The target was a bacterial PqqD family chaperone of lasso peptide biosynthesis.

Target sequence: MTRKLAIYQASNVVAVKDQVSSDLEGESVILHLKSGTYYGLNDVGASIWNLIQEPKKVSELREAILEEYEVEPEQCEREILELLQQLAAKELIEVKNEAVV

Starting binder: QKKKKFDEFALEVVPEVLPGGILVITARLTSDEDGKEIEEKDYTFIFAVPEEDPGSLEMKALRFYLVVKVILIIFKKNQ

Predicted starting complex, target first:
């Protein structure tokens, strides 16, 4: 079974409340309070984590990272989505998909 | 000019307090290696720590400090 959470460019993501985190030389350490588990993100992952402390569209993350790092747009999009899938699976983010009206 | 590559590394780190003033920190690193499938590496660190209430502020701070050290060591080793 390989079904993943549906995360799109228009999806909104935000860090859950039940965690604390700190920046350490451009990297992030996150403690998920309920589980007592720690997570470490390197500099790119930390940049994404810092942006989603407030609700953001995935497309906003892509644009911010493309401005800060030298990376191909396709690689950027793919790896952002992969990270967000991991964070969602670990219950570190909430994902909201808005209905088209 | 920023020269850092877009390299994604993520760590899941679990500290466990054992009797006798022993703290075991296990970590699993996931990384994308040159377009290959995701690679996983496991690490174990063992520390001697004071035999005090693991819920005290002092012991929580020590545990956090040691987890941070482990994370930095692993990231440096894999850069």
């Amino acid at each position: 079974m390989t079904r993943k959470l549906a995360i799109y460019q228009a999806s909104n993501v935000v860090a859950v409340k039940d965690q604390v985190s700190s920046d350490l030389e451009g990297e992030s350490v996150i403690l998920h309070l309920k589980s007592g588990t720690y997570y470490g993100l390197n500099d790119v992952g930390a940049s994404i984590w810092n942006l989603i402390q407030e609700p953001k569209k995935v497309s906003e993350l892509r644009e911010a990272i493309l401005e800060e790092y030298e990376v191909e747009p396709e690689q950027c999009e793919r790896e952002i989505l992969e990270l967000l899938q991991q964070l969602a699976a670990k219950e570190l983010i909430e994902v909201k998909n808005e209905a088209v009206v | 000019q920023k020269k850092k590559k877009f390299d994604e590394f993520a760590l899941e780190v679990v500290p466990e307090v054992l009797p006798g003033g022993i703290l075991v920190i296990t970590a699993r690193l996931t990384s994308d290696e040159d377009g290959k499938e995701i690679e996983e590496k496991d690490y174990t660190f063992i520390f001697a720590v004071p035999e005090e209430d693991p819920g005290s502020l002092e012991m929580k701070a020590l545990r956090f400090y040691l987890v941070v050290k482990v994370i930095l060591i692993i990231f440096k080793k894999n850069q």

Nothing was measured at the bench: all structures and effects on binding were computational predictions.

Round 1 tried Phe6→Ile/Glu12→Asp/Ile71→Met, which ranked far below the starting binder. Phe6, in a loop, had nestled among target Val44, Ile65, Val71 and Glu79. Glu12, on the first strand, had lain against target Thr37 and Tyr39 and formed a salt bridge with Lys90, while the binder's helix had set Ile71 against target Val29 and Gly40. The variant could not be placed reliably, and no single mutation could be blamed.

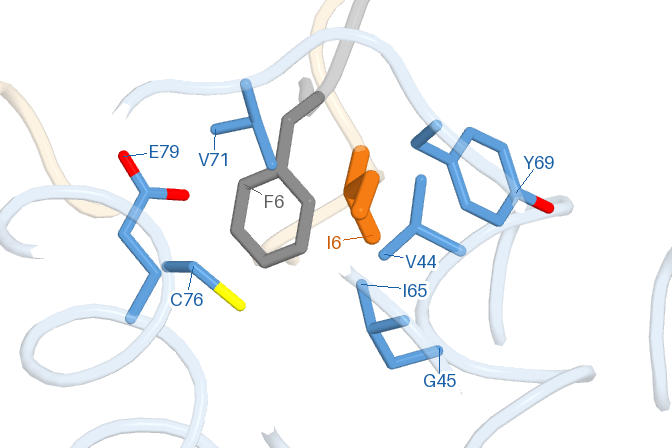
Phe6→Ile overlaid on the parent pose, with the old side chain gray, the new one orange and target residues, including Val44, Ile65 and Val71, blue. The close-ups each come from a single predicted structure, whose polar contacts are dashed; the text follows the consensus of the predictions, so the two can differ.

In round 2, Leu11→His/Glu12→Leu/Asp32→Leu was predicted to be strongly deleterious. Leu11 had paired backbone to backbone with target Gly40, and Asp32, on the second strand, had sat near the like charges of target Glu79 and Glu82. No dependable pose emerged. Losing the Glu12 salt bridge or making position 11 polar may have outweighed any relief of repulsion.

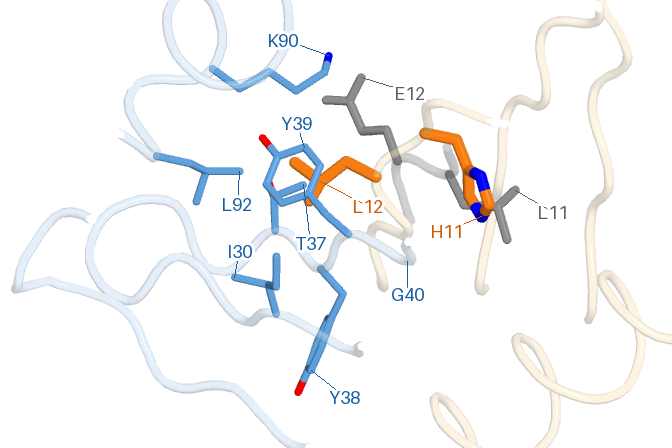
Leu11→His/Glu12→Leu overlaid on the parent pose, with target Tyr39, Gly40 and Lys90.

Gln1→Asn/Lys2→Tyr, in round 3, also ranked much lower. Neither residue of the binder's N-terminal loop had held a steady contact with the target, and the variant's placement was uncertain, so the contacts offered no explanation.

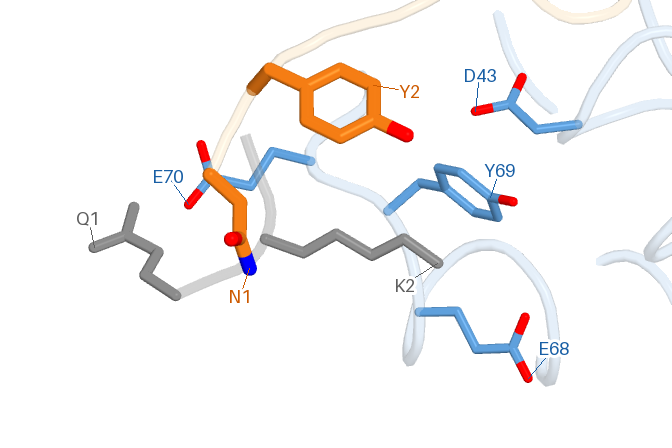
Gln1→Asn/Lys2→Tyr overlaid on the parent pose, near target Glu68, Tyr69 and Glu70.

Round 4 made Leu11→Ser alone, and it was expected to hurt badly. No convincing complex was obtained. Serine could in principle keep the backbone hydrogen bond to target Gly40, which suggested that leucine's nonpolar bulk over that glycine, or its support of the strand, mattered too.

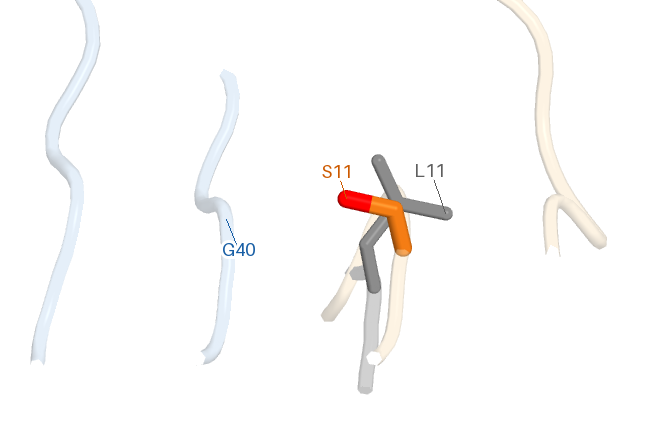
Leu11→Ser beside target Gly40.

Round 5, Gln1→Lys/Phe6→Tyr/Gln79→His, ranked far lower. Gln1 had lacked a steady partner, whereas the binder's C-terminal Gln79 had hydrogen-bonded to target Glu27. A tyrosine hydroxyl might have suited the largely nonpolar surroundings of Phe6 poorly, but with three mutations and no trustworthy pose this remained a guess.

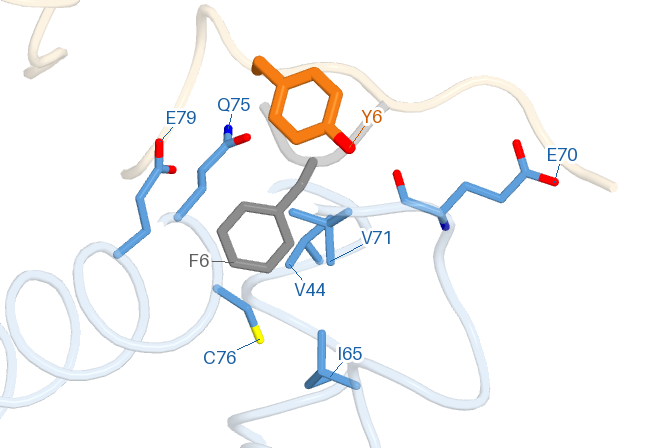
Phe6→Tyr overlaid on the parent pose, among target Val44, Ile65, Val71 and Glu79.

Phe6→Asp, in round 6, was predicted to be deleterious. The aspartate left the hydrophobic patch and settled against target Asp43, making a backbone hydrogen bond but bringing like charges together. Binder Lys2 picked up target Leu66, Glu67 and Glu68, but binder Lys4 lost target Tyr69, and binder Phe9 lost its backbone pairing with target Asn42. The ring had apparently anchored this whole stretch.

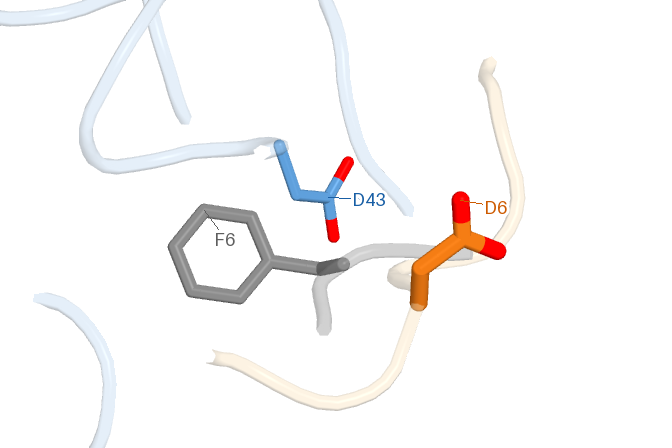
Phe6→Asp beside target Asp43, with the old binder overlaid on the new pose.

Round 7 introduced Asp7→Lys/Leu72→Lys, which ranked higher and became the parent sequence. Loop position 7 kept its backbone hydrogen bond to target Asn42. On the helix, Leu72 had only grazed target Glu27, whereas Lys72 formed a salt bridge with it and hydrogen-bonded to the backbone of target Leu24. Those were the visible gains, although reversing the charge at position 7 may also have suited this acidic target.

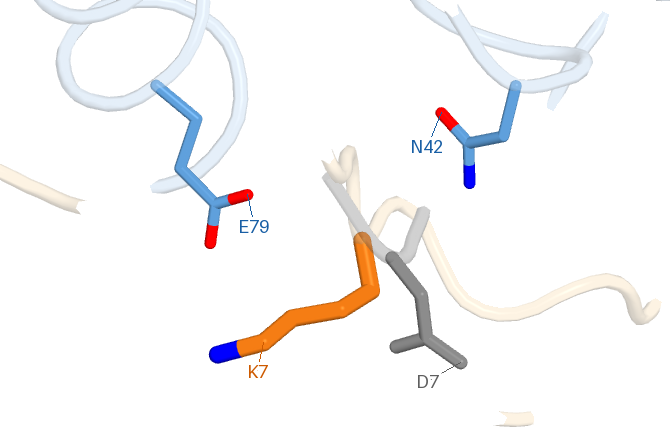
Asp7→Lys with target Asn42 and Glu79.

In round 8, Phe9→Met was predicted to be strongly beneficial and was carried forward. Before and after, this strand residue lay against target Asn42 and made the same backbone hydrogen bonds to it, so the contacts did not account for the gain. A slimmer, flexible side chain may simply have fitted more easily.

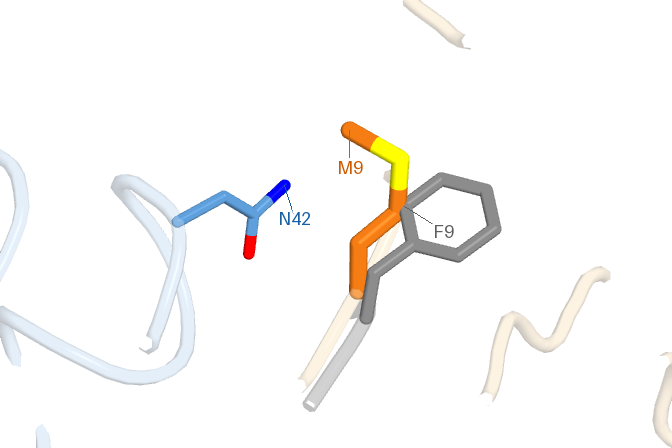
Phe9→Met beside target Asn42.

Round 9 tested Lys5→Ile, which ranked far below the new parent sequence. Both side chains merely brushed target Tyr69, leaving the drop unexplained by direct contact. Perhaps this loop benefited from a positive charge near the target's glutamates, or tolerated a β-branched residue poorly.

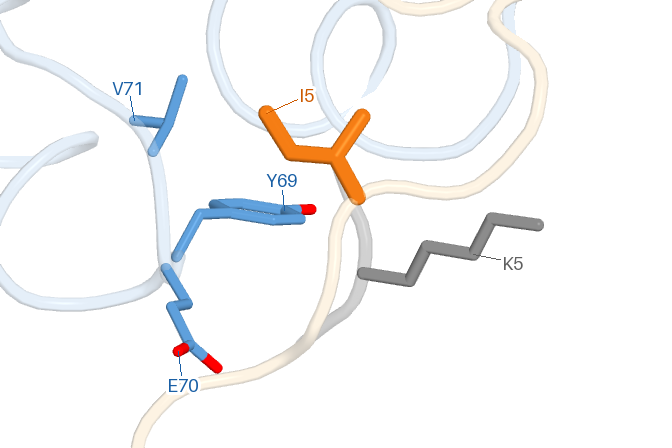
Lys5→Ile with target Tyr69, Glu70 and Val71.

Ala10→Phe/Asp32→Ser/Asp34→Pro, in round 10, was expected to help, and all three joined the parent sequence. Ala10 had scarcely reached the target from the first strand, but Phe10 rested against target Tyr39, Leu41, Gln86 and Leu87. Ser32 traded the repulsion from target Glu79 and Glu82 for a hydrogen bond to Glu79, and in the adjoining loop Pro34 turned a marginal contact with target Gln75 into close packing. Added burial and reduced negative charge were both plausible causes, and the round did not separate them.

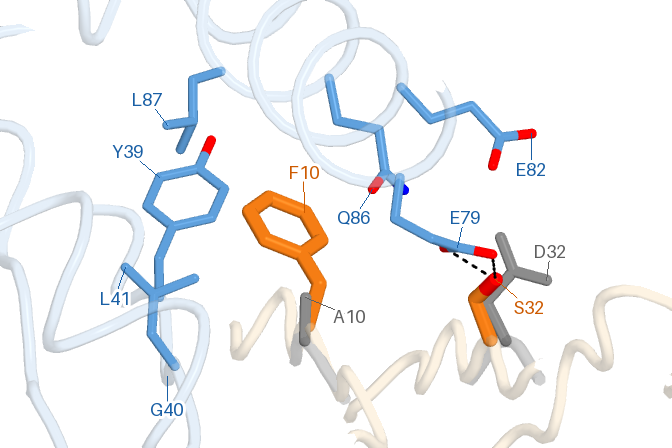
Ala10→Phe/Asp32→Ser with target Tyr39, Leu41, Glu79, Glu82, Gln86 and Leu87.

Round 11 paired Val13→Tyr/Phe75→Asn and ranked much lower. Tyr13 preserved the strand's backbone pairing and packing with target Tyr38 and also reached Tyr39. On the binder's helix, Phe75 had covered target Glu27, Gly40, Leu41 and Asn42, while Asn75 touched and hydrogen-bonded to Glu27 alone. Binder Lys72 also lost its links to target Leu24 and Glu27. A loosened helix seemed the likely cost, though Tyr13 could not be cleared.

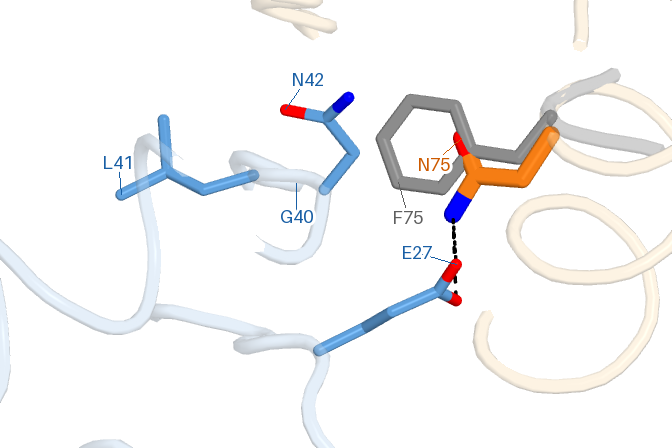
Phe75→Asn with target Glu27, Gly40, Leu41 and Asn42.

In round 12, Glu8→Ile/Ile38→Lys was predicted to be neutral and was not kept. Glu8, on the first strand, had touched target Leu83 while lying near the like charge of Glu79; isoleucine contacted both, along with target Val44. Lys38, in a binder loop, replaced a glancing contact with target Glu82 by a salt bridge, and binder Phe10 gained target Lys90 and Leu92. The contacts looked favorable and did not explain why the ranking stood still.

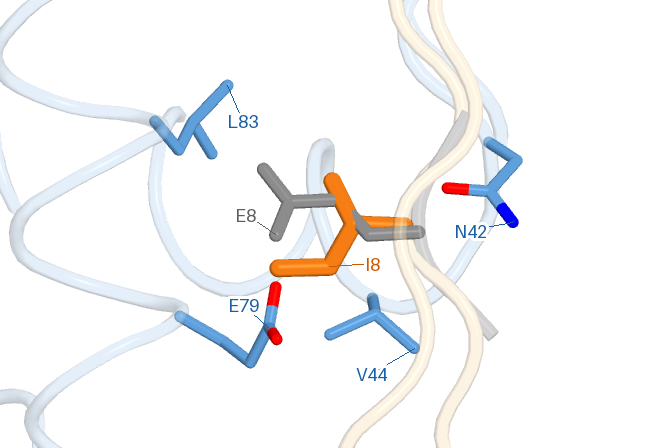
Glu8→Ile with target Asn42, Val44, Glu79 and Leu83.

Ile38→Val, in round 13, ranked about level with the parent sequence, which was retained. Either residue only skimmed target Glu82, so trimming a carbon presumably cost the interface little.

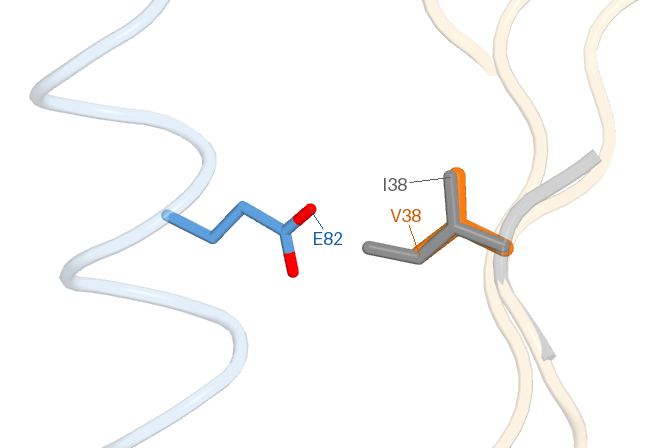
Ile38→Val beside target Glu82.

Round 14 combined Glu8→Trp/Phe10→Tyr/Arg63→Ile, was expected neither to help nor to hurt, and was set aside. Trp8 spread over target Val44, Glu79, Glu82 and Leu83 and hydrogen-bonded to Glu79. Tyr10 kept the phenylalanine's partners, and helix position 63 went from no steady contact to a faint one with target Tyr38. Binder Glu12 and Ile38 gained packing against target Lys90 and Glu82, respectively. Burying polar groups may have offset the broader contact.

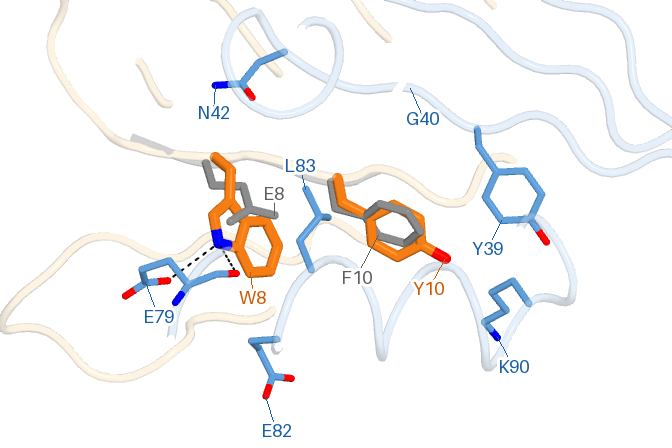
Glu8→Trp/Phe10→Tyr with target Tyr39, Glu79, Glu82 and Leu83.

Val67→Asn, in round 15, was predicted to be severely deleterious. Val67 had pressed from the helix onto target Tyr38, and the variant had no well-defined position on the target. Asparagine, being polar and a poor helix former, was probably a bad substitute against that aromatic ring.

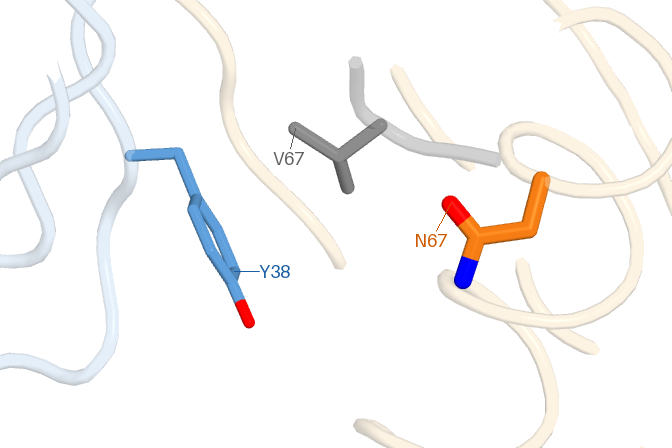
Val67→Asn overlaid on the parent pose, beside target Tyr38.

Round 16 made Phe10→Leu, which ranked about the same and left the parent sequence unchanged. Leucine still met target Tyr39, Leu41 and Gln86, exchanging Leu87 for Lys90. The site seemed to accept hydrophobic bulk with or without a ring.

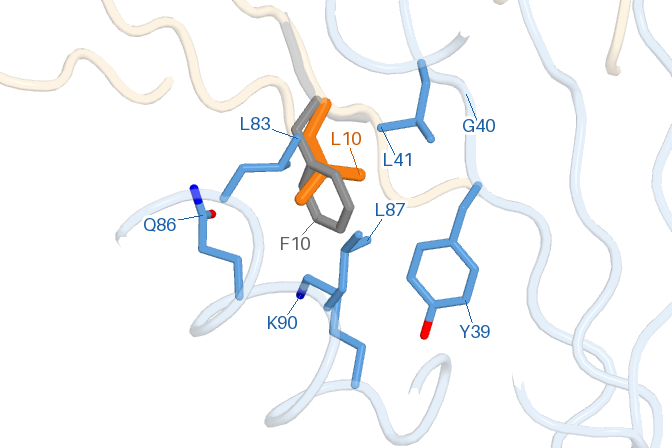
Phe10→Leu with target Tyr39, Leu41, Gln86, Leu87 and Lys90.

The best design overall was therefore that of round 10, carrying Asp7→Lys/Phe9→Met/Ala10→Phe/Asp32→Ser/Asp34→Pro/Leu72→Lys. It ranked far above the start, and its interface was predicted with confidence.

Final binder: QKKKKFKEMFLEVVPEVLPGGILVITARLTSSEPGKEIEEKDYTFIFAVPEEDPGSLEMKALRFYLVVKVIKIIFKKNQ

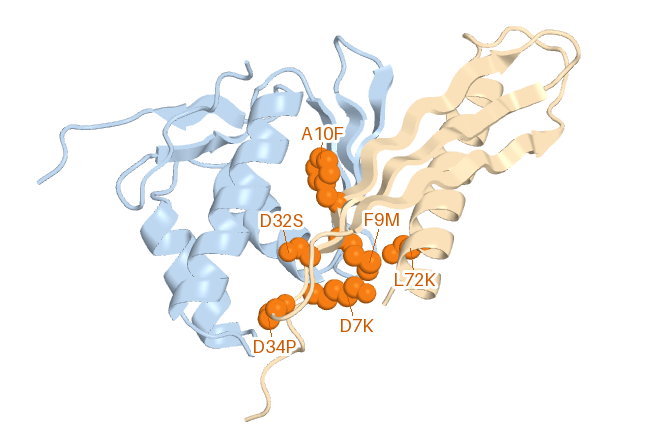
The final complex, with the target pale blue, the binder pale orange and side chains that differ from the start as orange spheres.

Taken together, the predictions favored a binder strand whose residues 9, 11 and 13 paired with the backbone of target Asn42, Gly40 and Tyr38, with methionine preferred to phenylalanine at 9 and leucine to serine at 11. Around that strand they favored Phe6 in the patch formed by target Val44, Ile65 and Val71, and a bulky, largely hydrophobic residue at 10 against target Tyr39 and Leu41. On the helix they favored nonpolar Val67 against target Tyr38. Binder Ile71 and Phe75 over target Gly40, and binder Glu12 opposite target Lys90, also looked worth keeping, though none was mutated alone.

Toward the target's acidic surfaces, the higher-ranked designs presented lysines at 5, 7 and 72 and uncharged residues at 32 and 34, of which only Lys5 was tested in isolation. Binder positions 8 and 38 tolerated change without predicted gain. The clearest things to avoid were small polar or acidic replacements for the hydrophobic anchors at 6, 11 and 67, and the assumption that N-terminal residues with little target contact could be mutated freely.